Q: What surface does this nanobody cover on its target, a bacterial peroxidase or one domain of it?

A: A mostly helical face, with a hydrophobic patch beside a stretch rich in charged side chains. All structures and outcomes here are computed predictions, not laboratory measurements.

Q: The target is: MLAVAKDYRSATITPSEKVMLYYAEKLTTEPASIKERDIGALRKAGFSDRDIFDINQIAAYFNYVNRIADGLGVQLES

The starting nanobody, numbered sequentially along its chain, is: QVQLVESGGGLVQAGGSLRLSCAVSGRTSDDYDLGWFRQAPGKEREFVATILETFPVALYADSVKGRFTISRDTAKNMVFLQMNSLKIEDTALYYCAVDTDWPGGGPDSTSQYDYWGQGTQVTVSS

Each design alters the template, the best nanobody so far. In CDR1, Asp31 forms a salt bridge and backbone hydrogen bond with target Arg37. With p.Asp31Glu, does predicted binding stay the same?

A: Yes, about the same. Glu31 pairs with target Lys35 instead, apparently trading one charge partner for another. The template stays.

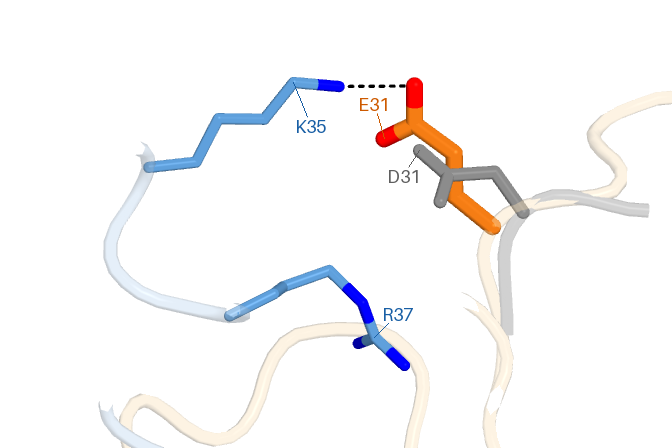
p.Asp31Glu near target Lys35 and Arg37, with old side chains gray, new ones orange and target residues blue. Here and below, any dashes link polar atoms that lie close in one sampled model; some don't hold up in repeat predictions, and the text doesn't count them.

Q: In CDR2, Leu52 rests against target Ala41 and Lys44. Is p.Asp31Gln/p.Leu52Gly predicted to hold more firmly?

A: No, far less firmly, with no reliable pose. Losing the charge, the hydrophobic packing or both may be responsible.

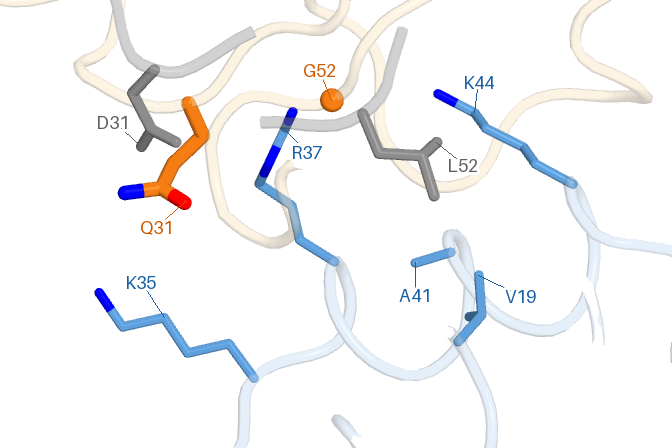
p.Asp31Gln/p.Leu52Gly near target Arg37, Ala41 and Lys44.

Q: Gly106 in CDR3 has no stable target contact. Where does p.Gly106Arg stand in predicted binding?

A: Behind the template. Arg106 finds no steady partner either. Binder Pro107 gains packing on target Lys44, but Asp99 and Tyr113 lose theirs, and Asp31 loses its hydrogen bond, suggesting a shifted loop.

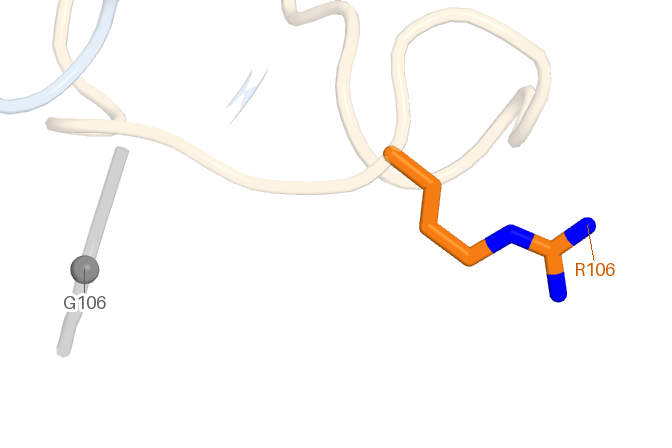
p.Gly106Arg, old binder overlaid on the new pose, with no target residue close enough to draw.

Q: In CDR1, Tyr32 grazes target Arg37 and Asp33 forms a salt bridge with target Lys44. How does p.Tyr32Pro/p.Asp33Glu fare?

A: Worse in the prediction, with no dependable pose. Proline may distort the loop, or the longer acid may misplace its charge.

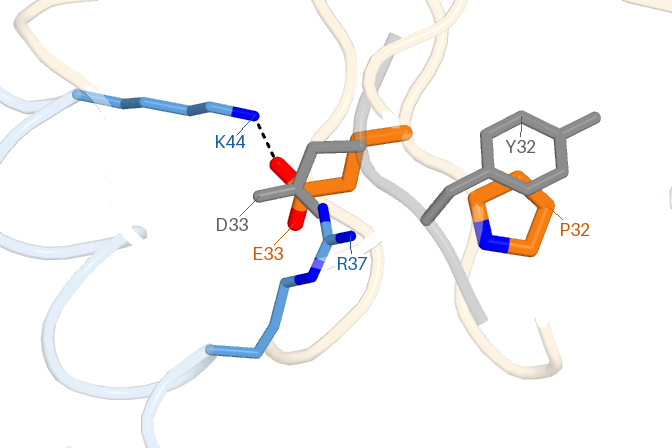
p.Tyr32Pro/p.Asp33Glu near target Arg37 and Lys44.

Q: In CDR3, Trp102 has no lasting contact and Pro107 brushes target Glu36. Does p.Trp102Gly/p.Pro107Ala bind more tightly or more loosely?

A: More tightly, as modelled. Gly102 skims target Arg37 and Lys44. Ala107 packs against Lys44 and hydrogen-bonds to it backbone to backbone, and binder Asp33 gains packing there. Unlike proline, alanine has an amide hydrogen to donate, which may help, though neither swap is isolated. This becomes the template.

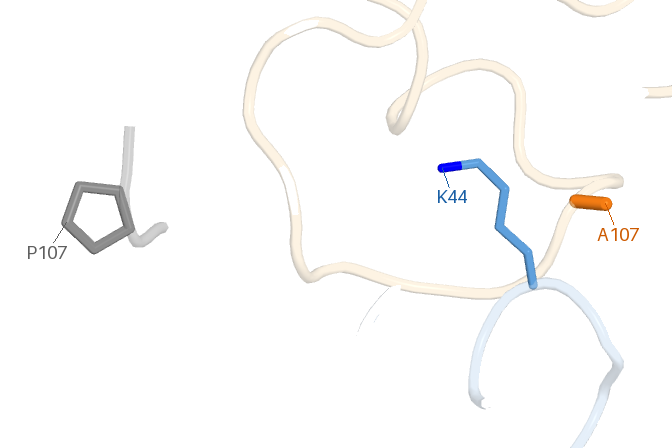
p.Pro107Ala beside target Lys44, old binder overlaid on the new pose.

Q: Asp31 now only grazes target Arg37, while CDR3's Asp99 has packing and a salt bridge with target Lys44. Would p.Asp31Trp/p.Asp99Met leave predicted binding unchanged?

A: No, it decreases. Trp31 lies against Arg37, Met99 against Lys44, and binder Thr54 gains packing. But the Asp99 bridge goes, as do those from binder Asp33 and Glu53 to Arg37. Packing seems a poor substitute for these charge pairs.

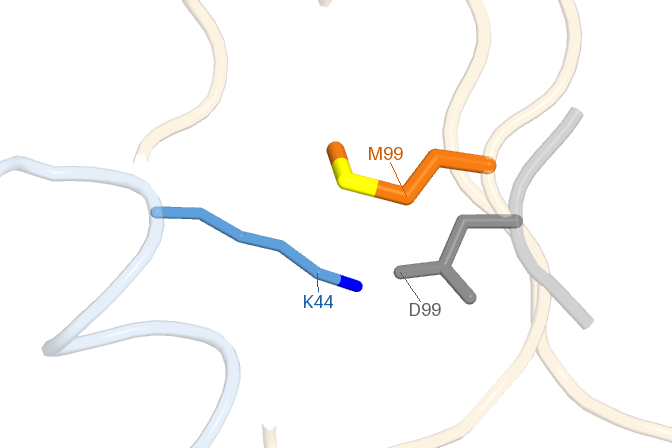
p.Asp99Met beside target Lys44.

Q: Leu52 still covers target Ala41 and Lys44, and CDR3's Gly105 lightly touches target Arg43 and Lys44. Is p.Leu52Glu/p.Gly105Asp expected to grip more firmly?

A: No, far less firmly, and the pose is uncertain. Burying a charge against Ala41 could be costly, as could losing glycine's flexibility.

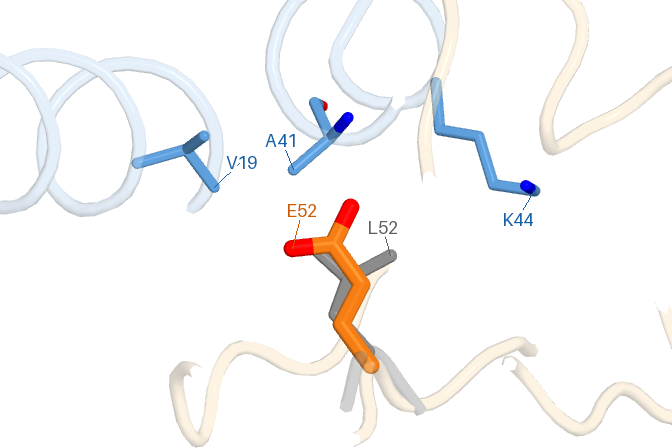
p.Leu52Glu near target Val19, Ala41 and Lys44, overlaid on the earlier pose.

Q: Gly106 now brushes target Arg43 and Lys44, and CDR3's Gln112 has no regular contact. Where does p.Gly106Arg/p.Gln112Ser stand?

A: Ahead in predicted binding, making it the template. Arg106 only skims target Arg43, Lys44 and Gly46, and Ser112 has no steady partner, but binder Glu53 and Thr54 gain packing on target Arg37. Arginine's earlier setback may differ because of the remodelled loop or Ser112; the contacts don't settle it.

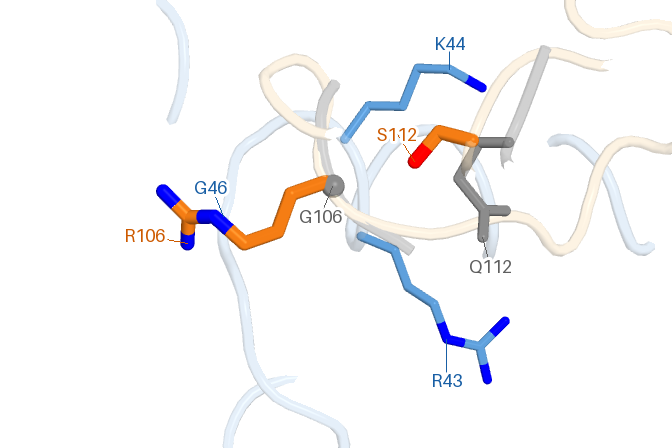
p.Gly106Arg/p.Gln112Ser with target Arg43, Lys44 and Gly46.

Q: Gly102 lightly touches target Glu36, Arg37 and Gly40. How does p.Gly102Ser fare in the prediction?

A: About equally, so the template stays. Ser102 brushes only Glu36, and binder Glu53, Thr54 and Thr100 lose contacts with Arg37, apparently at little cost.

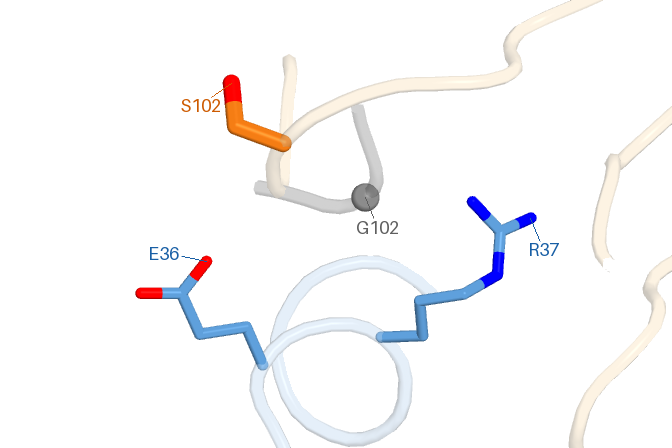
p.Gly102Ser near target Glu36 and Arg37.

Q: In CDR2, Thr54 leans on target Arg37 and hydrogen-bonds to target Asp38, while Val57 sits against target Pro15, Lys18, Val19 and Tyr22. Is p.Thr54Phe/p.Val57Met tighter or looser?

A: Predicted to be far looser, without a trustworthy pose. Phenylalanine cannot supply the hydroxyl's hydrogen bond, and either larger side chain may crowd the interface.

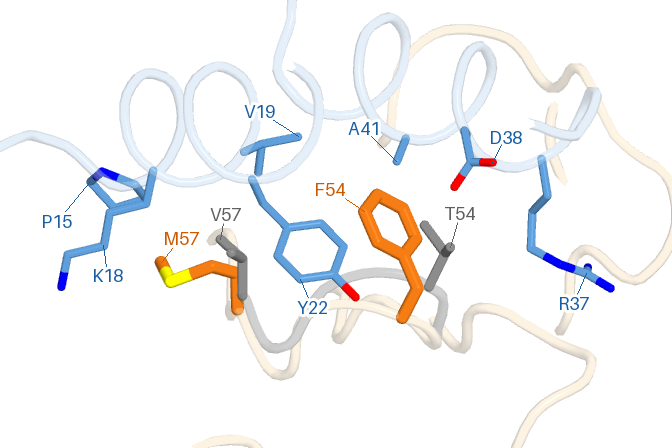
p.Thr54Phe/p.Val57Met near target Pro15, Val19, Tyr22, Arg37 and Asp38.

Q: Ala107 has its packing and backbone bond with target Lys44; Ser112 has no stable contact. Does predicted binding hold steady with p.Ala107Tyr/p.Ser112Glu?

A: No, it falls sharply. Tyr107 keeps both interactions and Glu112 finds no partner. In CDR2, Glu53 and Thr54 lose packing on target Arg37, and Thr54 trades its hydrogen bond to target Asp38 for packing. The harm may therefore be indirect.

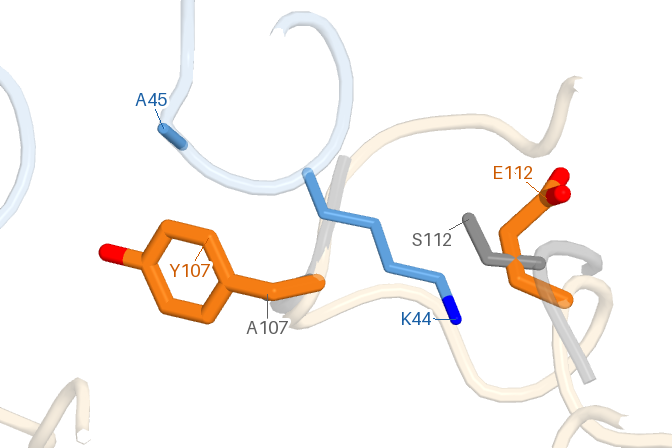
p.Ala107Tyr/p.Ser112Glu with target Lys44 and Ala45.

Q: Leu52 contacts target Ala41 and Lys44, and Val57 the patch around target Val19. Does p.Leu52Tyr/p.Val57Glu give a firmer predicted hold?

A: No, a far weaker one, with no convincing pose. Tyrosine may be too bulky, and glutamate puts a charge on a largely nonpolar surface.

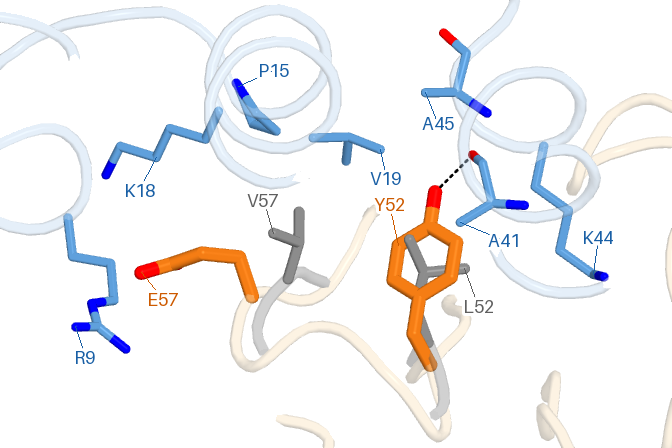
p.Leu52Tyr/p.Val57Glu near target Pro15, Val19, Ala41 and Lys44.

Q: Asp33 now forms salt bridges with target Arg37 and Lys44, packing on the latter, and Gly105 bonds to Lys44 backbone to backbone. Where does p.Asp33Trp/p.Gly105Leu stand?

A: Far behind in predicted binding, with no settled pose. Tryptophan removes the charge, and leucine may hinder the backbone shape that glycine allows.

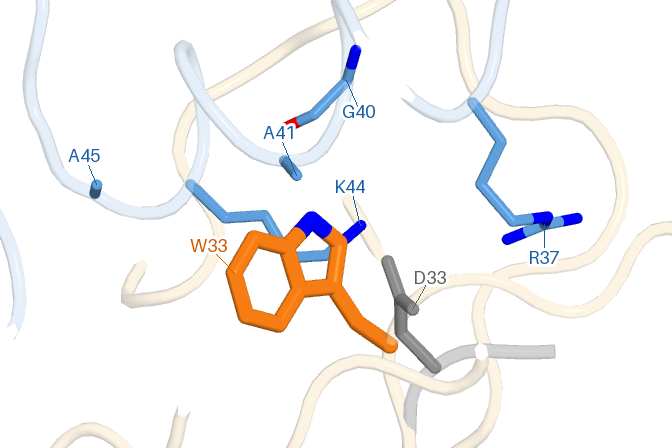
p.Asp33Trp near target Arg37, Ala41 and Lys44, overlaid on the earlier pose.

Q: The backbone of CDR3's Pro103 hydrogen-bonds to target Arg43. How does p.Pro103Val fare?

A: About equally, as computed, and the template stays. Val103 rests on target Glu36 instead. Binder Asp31 gains packing, Thr54 shifts its packing from target Arg37 to Asp38, and Asp33 and Glu53 lose some. These changes seem to cancel.

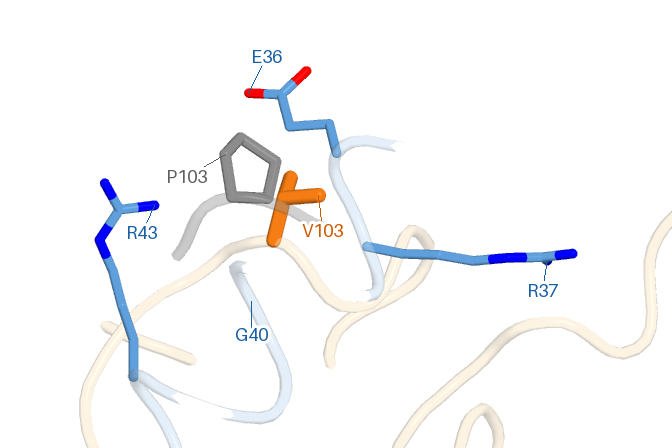
p.Pro103Val near target Glu36 and Arg43.

Q: Thr54 touches target Arg37 and hydrogen-bonds to target Asp38. Is p.Thr54Ser predicted to be tighter or looser?

A: Tighter, and it becomes the template. Ser54 keeps that bond, packs against Asp38 and adds hydrogen bonds to the backbone of Arg37 and Asp38. Dropping the methyl group probably lets the hydroxyl settle closer to the helix.

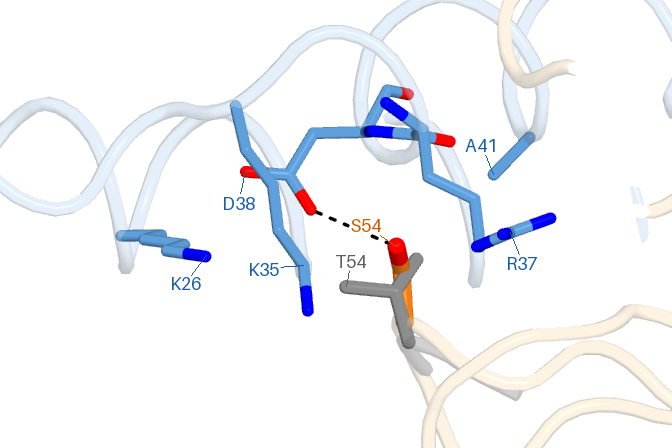
p.Thr54Ser near target Arg37 and Asp38.

Q: Arg106 just skims target Arg43, Lys44 and Gly46. With p.Arg106Leu, is predicted binding the same?

A: Yes, roughly. Leu106 packs against Gly46, so a positive charge seems unnecessary here. The template keeps arginine.

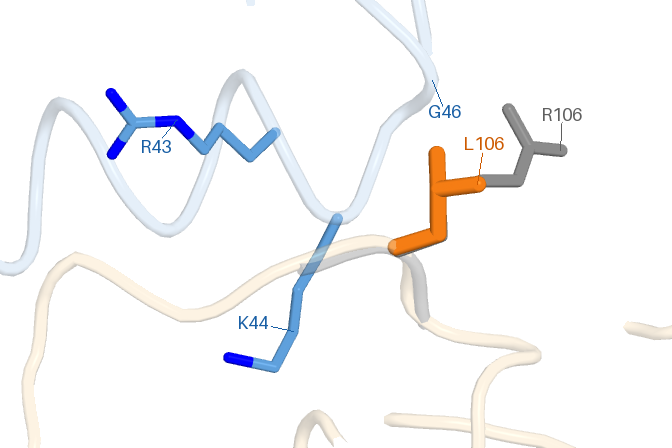
p.Arg106Leu near target Arg43, Lys44 and Gly46.

Q: Val57 sits on the patch around target Val19. Asp99 has a backbone hydrogen bond to target Arg37, plus its packing and bridge with Lys44. Is p.Val57Leu/p.Asp99Phe expected to hold more firmly?

A: No, far less firmly, and no pose is reliable. Leucine may not fit valine's space, or phenylalanine may crowd Lys44.

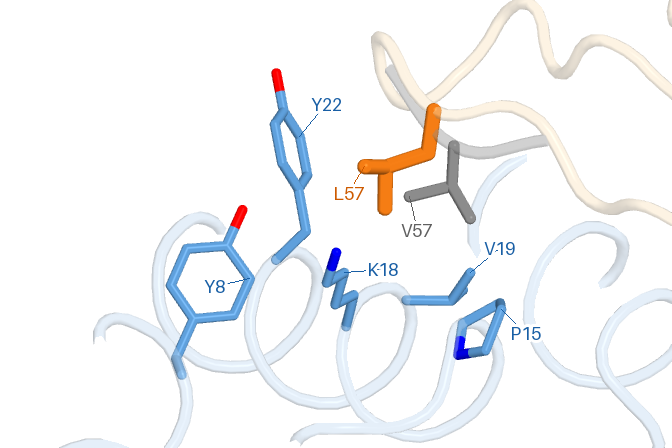
p.Val57Leu near target Pro15, Lys18, Val19 and Tyr22.

Q: CDR2's Phe55 spans target Val19, Tyr22, Tyr23, Asp38 and Ala41. Where does p.Phe55Val stand?

A: Behind, by prediction. Val55 reaches only Tyr22, and binder Ser54 loses its side-chain bond and packing with Asp38 and its bond to target Arg37, although binder Asp33 gains a bridge to Arg37. The ring probably both fills the patch and positions its neighbour.

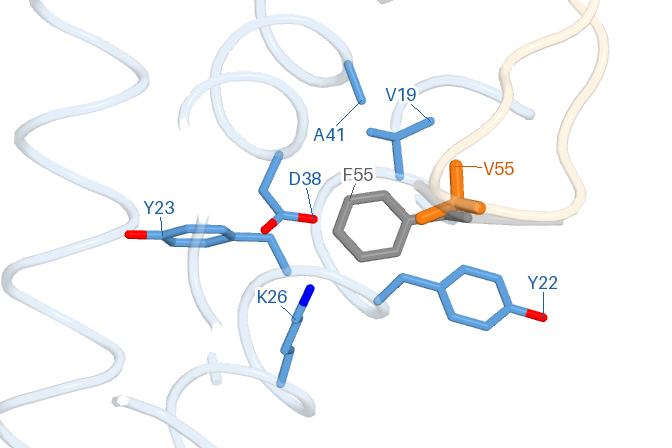
p.Phe55Val near target Val19, Tyr22, Tyr23, Asp38 and Ala41.

Q: Asp99 engages target Arg37 and Lys44 as before. How does p.Asp99Ala fare in the prediction?

A: About equally, and the template stays. Ala99 only grazes both, and binder Arg27 comes near the like-charged Arg37. This salt bridge thus appears dispensable, so the earlier losses with Met99 and Phe99 may reflect bulk or the accompanying swaps.

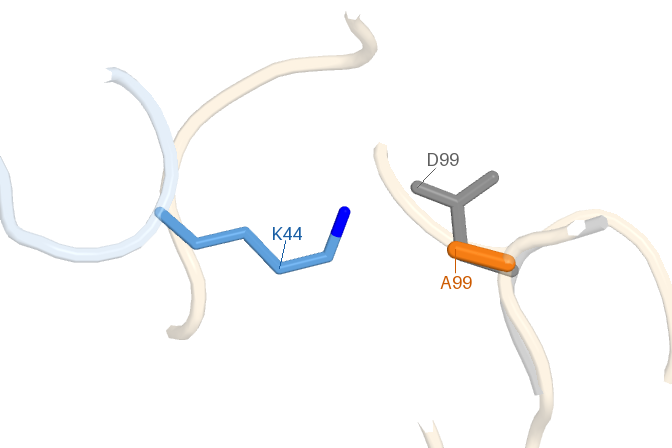
p.Asp99Ala beside target Lys44.

Q: Which design is best overall?

A: The one carrying p.Thr54Ser/p.Trp102Gly/p.Gly106Arg/p.Pro107Ala/p.Gln112Ser, predicted to bind far better than the start, with a confidently modelled interface.

Its sequence is: QVQLVESGGGLVQAGGSLRLSCAVSGRTSDDYDLGWFRQAPGKEREFVATILESFPVALYADSVKGRFTISRDTAKNMVFLQMNSLKIEDTALYYCAVDTDGPGGRADSTSSYDYWGQGTQVTVSS

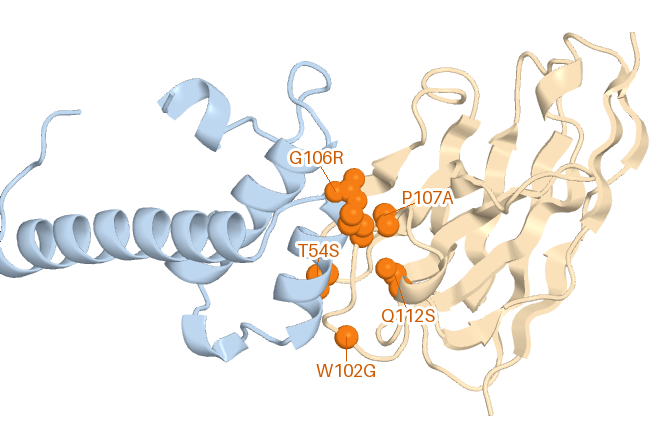
The final complex, target pale blue and binder pale orange, with side chains that differ from the start as orange spheres.

Q: What does this target want from a binder?

A: The predictions favor a close-fitting CDR2: aromatic Phe55 over the target's Val19, Tyr22 and Tyr23, and small, hydroxyl-bearing Ser54 at target Arg37 and Asp38. Hydrophobic Leu52 and Val57 look worth keeping, though they are only ever replaced in paired swaps.

Target Arg37 and Lys44 anchor the charged side, met by the binder's acidic Asp31, Asp33 and Glu53 and by backbone bonds from small Gly105 and Ala107. Binder positions 99, 102, 103 and 106 tolerate some change.

Avoid shrinking Phe55, and be wary of charge at 52 or 57 and added bulk at 33, 54, 57, 99, 105 or 107, although paired swaps leave the individual blame uncertain.